# Changes to a minibinder against Thermotogales Prp

The starting design was a 67-residue minibinder directed at the ribosomal processing cysteine protease Prp from Thermotogales.

Target: MITCKFFKENGFFEKFLITGHSMYAQKGKDIVCAAVSVVAQHTARYLLKNGASVKIKDGYLDVKNISHDNISQIFVNELIDTLKDLEEQYPKYLKLEVSNDEN

Starting design: DEVKRRIRLLKSELRELIEKEEGRKAALYKLILNIVERNEESEYPPYLIAAYVSMIKMVERGEYILF

In silico complex, binder last:
């Protein structure tokens, strides 16, 4: 299972953590793994260029100190929307959690 | 407008890629197409188009083995 945790504080996403392995199919054929890997790594690359701290290793992506600018926040929201879609299609292999205040 | 034109061109490219590819690559391009279609009527700025292009390049390069 892949677990995705997003943390919103004072109206801004500050950090997120994505961990685990989907175990949907054999390595090399796992579409859930591939989908999360593409969207999460793309988002992390953008955020890193814009001041965030990124730690990556097998089955582990930790992004902290996300910039509060509109573009960074849009990228995080797009990642969340994509992960919600994947969770709806693959509820046994992907879990999304968002800790937040109301905007 | 220009944003809508760029989105139409991107969807056409993705449909061609889906037909040309097999397995996980085709599934990933279809994922990207679904994301594009979900957001095409949004107020999102051109930055989303750049994101879609970046993801297409990641799929092309095989950069999808982290989780």
């Amino acid at each position: 299972m892949i677990t995705c945790k997003f943390f919103k504080e004072n109206g801004f996403f500050e950090k997120f953590l994505i961990t685990g392995h989907s175990m949907y199919a054999q390595k090399g054929k796992d579409i859930v793994c591939a989908a999360v890997s593409v969207v999460a790594q793309h988002t992390a690359r953008y955020l890193l260029k814009n001041g965030a701290s990124v730690k990556i290793k097998d089955g582990y992506l930790d992004v902290k100190n996300i910039s509060h600018d509109n573009i960074s926040q849009i990228f995080v929201n797009e990642l969340i929307d994509t992960l919600k879609d994947l969770e709806e299609q693959y509820p046994k292999y992907l879990k999304l959690e968002v800790s937040n205040d109301e905007n | 407008d220009e944003v809508k034109r760029r989105i139409r061109l991107l969807k056409s490219e993705l449909r061609e890629l889906i037909e040309k590819e097999e397995g996980r690559k085709a599934a990933l391009y279809k994922l990207i197409l679904n994301i594009v279609e979900r957001n095409e009527e949004s107020e999102y700025p051109p930055y989303l188009i750049a994101a879609y292009v970046s993801m297409i390049k990641m799929v092309e390069r095989g950069e999808y083995i982290l989780f």

All complexes described here were modeled, and every binding outcome is a prediction drawn from those models.

The binder laid its second and third helices against the target helix carrying A34, V38 and H42, and reached a neighboring stretch from I71 to D85. Its tail, ending in L66 and F67, lay between target S37 and nearby strands. Each design below was made from, and compared with, the working design, meaning the best one up to that point.

## S54K

Binder S54, in helix 3, only grazed target H42. Lysine there was predicted to be neutral. Its longer side chain rested against H42, apparently adding little, and the change was not kept.

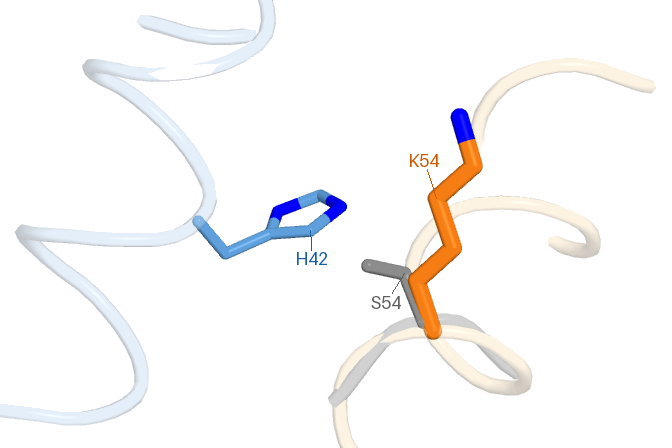
S54K beside target H42, with the old side chain in gray, the new one in orange and target residues in blue. Only one of the repeated predictions is pictured each time, with dashes for its possible hydrogen bonds; a bond that most other predictions lack is treated as absent in the text.

## R24P

Binder R24, in helix 2, hydrogen-bonded to the backbone of target G28 and lay against G28 and K29. Proline was also predicted to be neutral and was not retained. It touched only K29, suggesting that the hydrogen bond was dispensable.

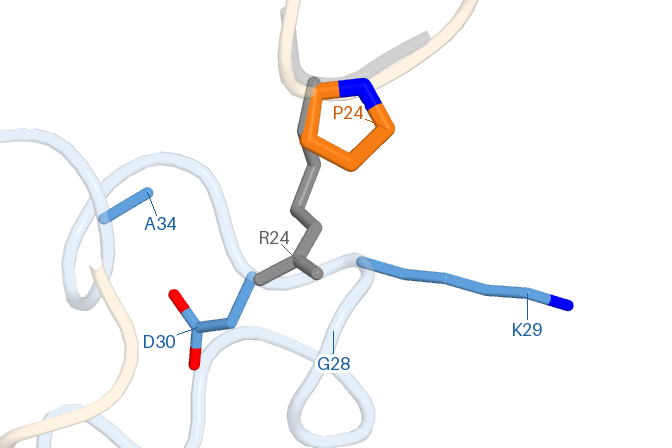
R24P with target G28, K29, D30 and A34.

## L28F

Binder L28, in helix 2, sat among target I31, A34, A35 and V38. Phenylalanine brought a large predicted loss, so leucine stayed. The variant could not be placed reliably on the target, perhaps because a rigid ring is too bulky for this nonpolar patch.

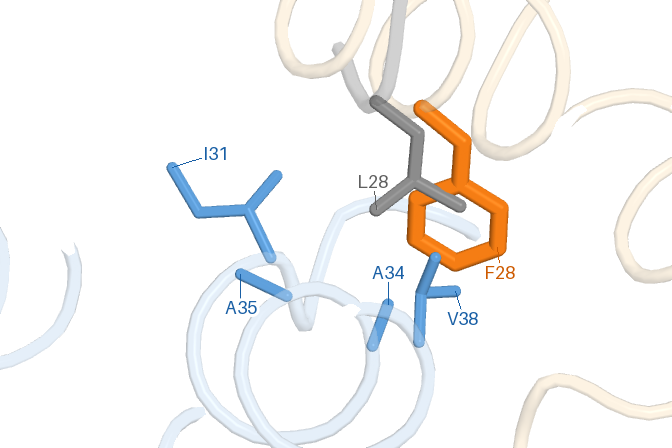
L28F among target I31, A34, A35 and V38.

## R24V

Binder R24, with its contacts to target G28 and K29, was next changed to valine. The result was a large predicted gain, and this became the working design. Valine touched only K29, while binder Y64 lost contact with target V38. Since proline had kept the same K29 contact without benefit, the contacts do not explain the gain.

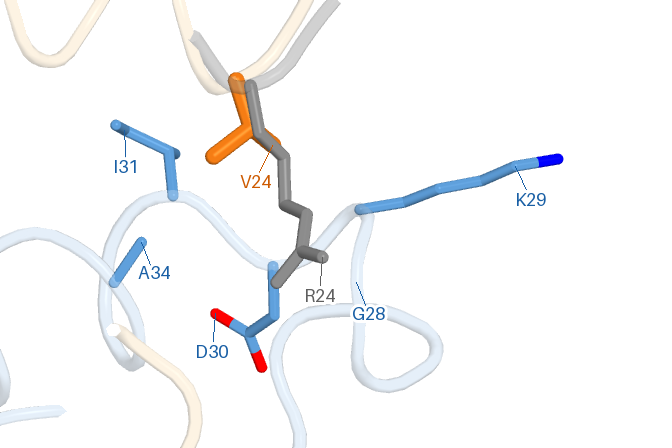
R24V with target G28, K29, D30, I31 and A34.

## L28E

This design put glutamate in place of binder L28, against target I31, A34, A35 and V38. It was predicted to be strongly deleterious and was dropped. No dependable binding arrangement emerged, plausibly because a carboxylate would lose water there without finding a polar partner.

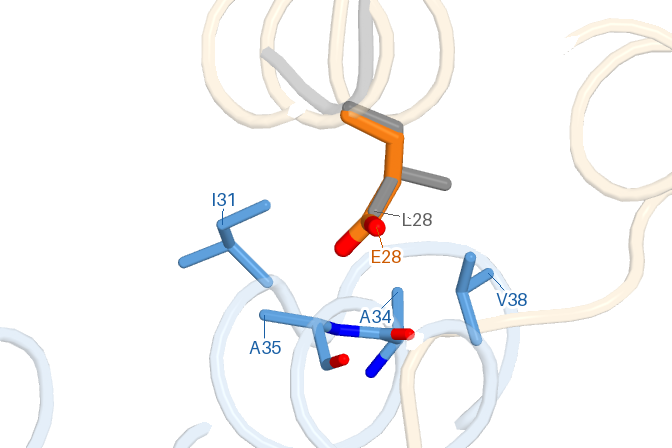
L28E, laid onto the earlier design's pose, with target I31, A34, A35 and V38.

## L48F

Binder L48, in helix 3, had no consistent contact with the target. Phenylalanine was predicted to be beneficial and joined R24V in the working design. The ring reached target I74, F75 and E78, probably covering surface that leucine could not. Farther away, the backbone of binder F67 gained hydrogen bonds to target H21 and S22.

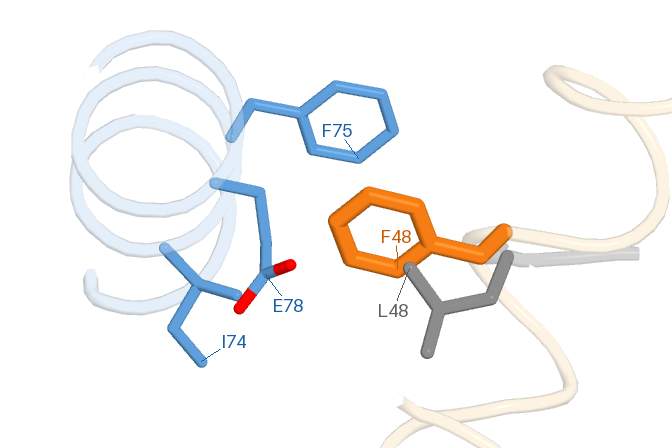
L48F with target I74, F75 and E78.

## A51F and E63D

In the working design, binder A51 in helix 3 touched target F75. Binder E63, in the tail, made a salt bridge to target R45 and a backbone hydrogen bond with Q41. Changing both gave a predicted loss, and neither was kept.

F51 contacted target H42 as well as F75. D63 preserved the salt bridge but lost the Q41 bond, and binder R61 came near the like-charged target R45. Crowding by the ring or the shorter reach of aspartate could be responsible; the two were not tested separately.

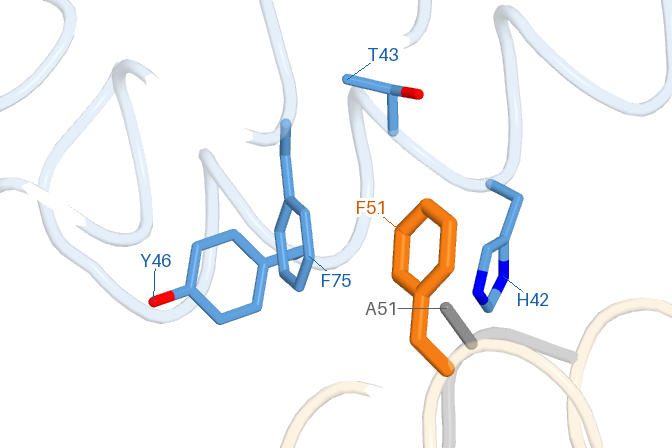
A51F with target H42, T43, Y46 and F75.

## L28V

Binder L28, still contacting target I31, A34, A35 and V38, was shortened to valine. The predicted effect was neutral, and leucine remained. V28 touched only A34 and V38, while binder V24 picked up target D30 and I31, possibly compensating. Together with the phenylalanine and glutamate results, this suggested a need for a modestly sized aliphatic side chain.

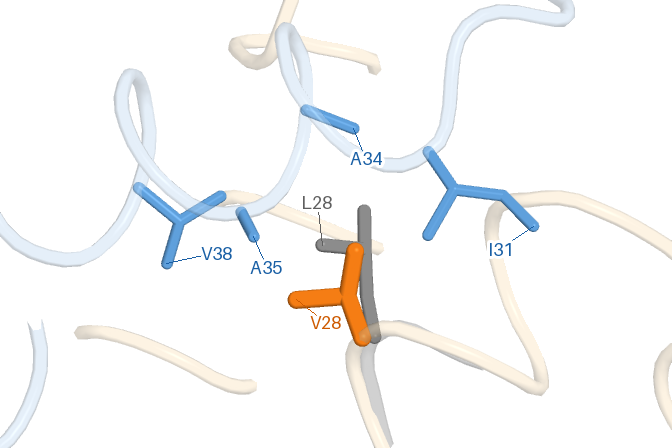
L28V with target I31, A34, A35 and V38.

## R38Y

Binder R38, in helix 2, now formed salt bridges with target E78 and D85 and a hydrogen bond with T82. Tyrosine was predicted to be strongly deleterious and was not adopted. It merely brushed E78. The likely cost was leaving an acidic patch without its positive partner.

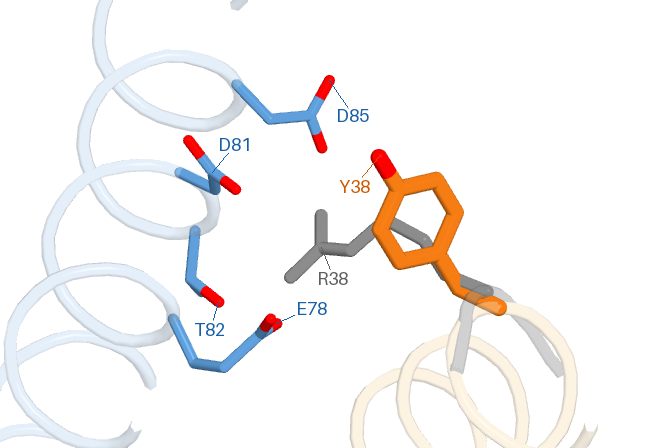
R38Y with target E78, D81, T82 and D85.

## F67K

The binder's last residue, F67, nestled among target I2, I18, T19, V36, S37, G59 and Y60, with backbone hydrogen bonds to H21, S22 and S37. Lysine led to a large predicted loss, so phenylalanine stayed.

K67 kept the H21 bond but left the pocket for target K27. Binder L66 also lost target Q41, I56 and G59. The ring therefore appeared to anchor its neighbor too, a job poorly suited to a flexible, charged side chain.

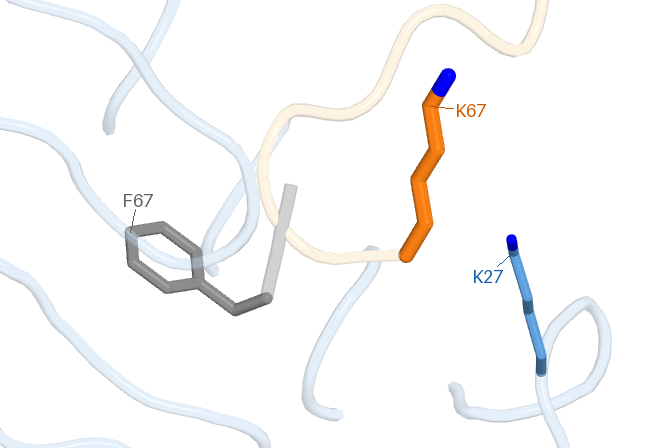
F67K near target K27, with the old binder laid onto the new pose.

## I35L and R38Y

Binder I35, in helix 2, lightly touched target V39 and T82. It became leucine, while binder R38, the partner of target E78, T82 and D85, became tyrosine. The pair produced a large predicted loss and was discarded. L35 settled against T82, but Y38 made no lasting contact. R38Y alone had fared similarly, so it probably accounted for the loss, with leucine unable to make up for it.

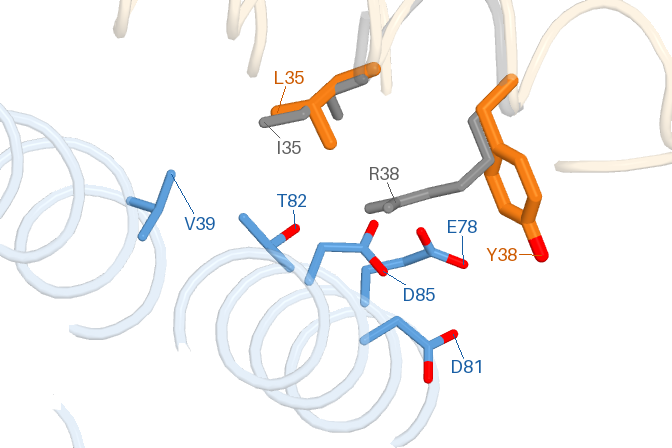
I35L and R38Y with target V39, E78, D81, T82 and D85.

## D1S and I35R

Binder D1, at the N-terminus, had no regular target contact, and binder I35 only skimmed target V39 and T82. Serine and arginine at these positions were together predicted to be beneficial, and both entered the working design.

S1 still made no steady contact. R35 formed salt bridges with target E78 and D85 and both leaned on and hydrogen-bonded to T82. Binder R38 gave up E78 and T82 but kept D85. A second arginine at the acidic patch is a plausible explanation, although no design separated it from D1S.

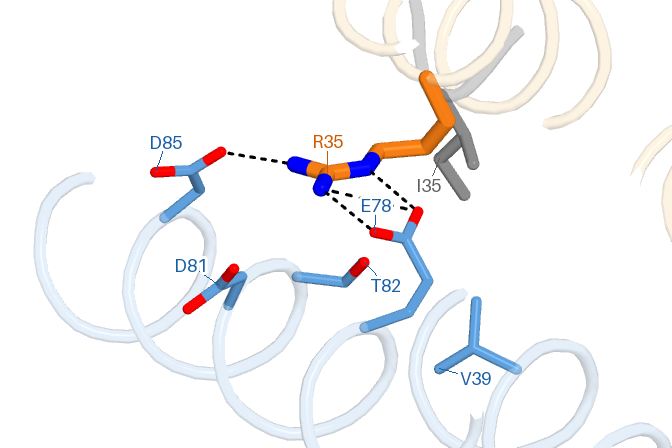
I35R with target V39, E78, D81, T82 and D85.

## Y64L

Binder Y64, in the tail, rested on target A34. Leucine was predicted to be strongly deleterious and was not kept. L64 touched target V38 and made backbone hydrogen bonds with S37 and Q41, while binder E63 lost its own bond to Q41. The ring may have helped position the tail, but the contacts alone do not account for so large a loss.

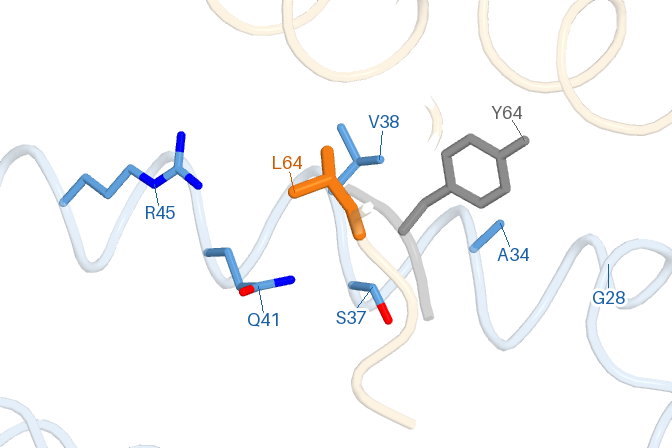
Y64L with target G28, A34, S37, V38, Q41 and R45.

## I65D

Binder I65, also in the tail, made only glancing contact with target K27, G28, C33, S37 and D58. Aspartate was predicted to be neutral and was not carried forward. It stayed loosely near K27, S37 and D58. This position probably remained exposed enough to tolerate a charge.

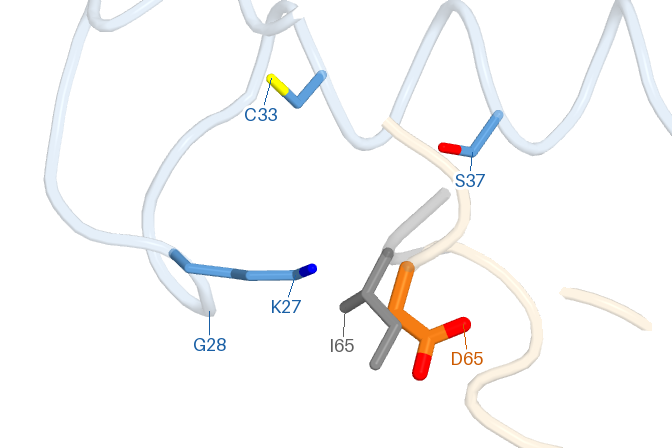
I65D with target K27, G28, C33 and S37.

## N39L and M55K

Binder N39, in helix 2, hydrogen-bonded to target E78, and binder M55, in helix 3, lay against target V38 and H42. Changing both was neutral in the prediction, leaving the working design as it was.

L39 lost contact, but binder Y52 gained a hydrogen bond to E78. K55 retained V38 and H42, presumably because the hydrocarbon part of lysine can stand in for methionine. Opposing effects of the two changes could not be excluded.

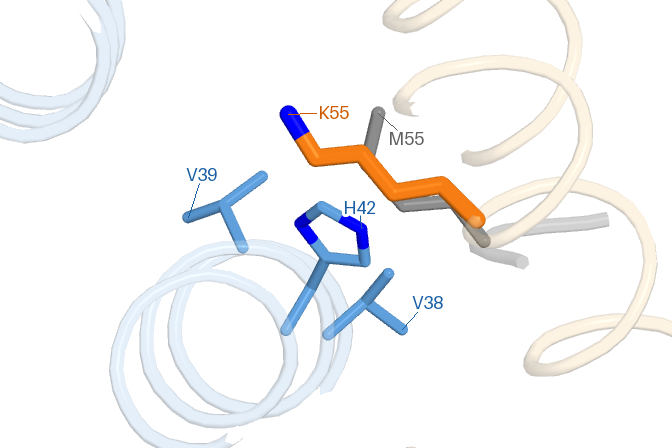
M55K with target V38, V39 and H42.

## K11I and N39L

Binder K11, in helix 1, had no persistent target contact. It became isoleucine, while binder N39, bonded to target E78, again became leucine. This design showed a predicted loss and was set aside.

Neither new residue engaged the target. Binder Y52 again took up E78, and binder Y44 lost target I74. Because N39L had also appeared in a neutral pair, the loss could not be assigned simply to its missing hydrogen bond, and the cause remained unclear.

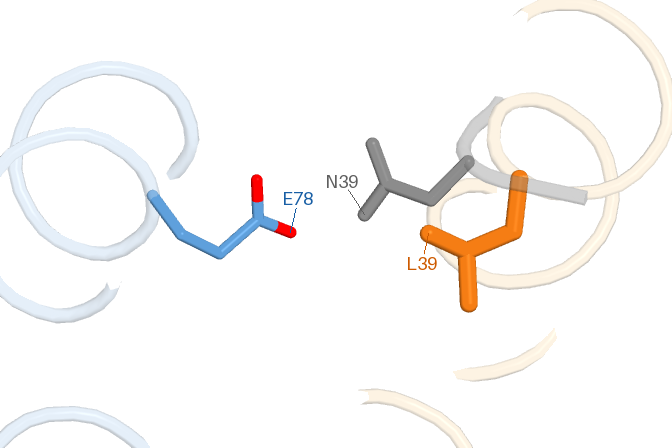
N39L beside target E78.

## What the predictions favor

The best design overall carried D1S, R24V, I35R and L48F, and showed a large predicted gain over the start, with a confidently modeled interface.

Final design: SEVKRRIRLLKSELRELIEKEEGVKAALYKLILNRVERNEESEYPPYFIAAYVSMIKMVERGEYILF

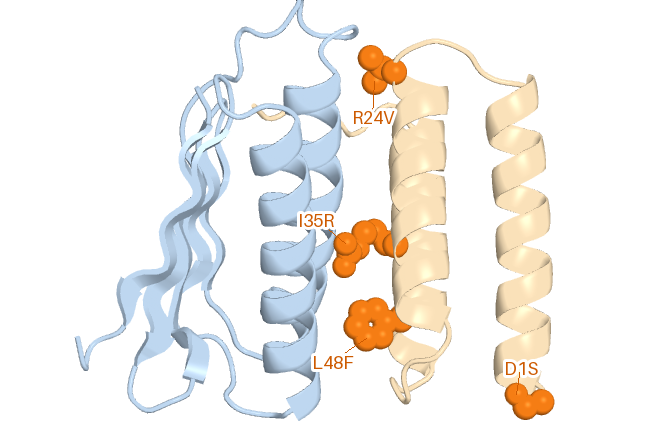
The whole final complex, with the target in pale blue, the binder in pale orange and side chains that differ from the start as orange spheres.

The predictions favor a binder with leucine or valine at position 28, against target A34 and V38, and phenylalanine at 67, in the pocket around target I2, I18 and V36. They also favor phenylalanine at binder 48 near target I74, tyrosine at 64 and, for reasons unresolved, valine at 24. The acidic patch at target E78 and D85 appears to want arginine at binder 38, and probably at 35 as well.

Binder positions 54 and 65 look tolerant, and 55 may accept another long side chain. The changes predicted to be most worth avoiding are a bulky ring or an acid at 28, tyrosine in place of R38, and leucine at 64 or lysine at 67 in place of the tail's aromatic rings.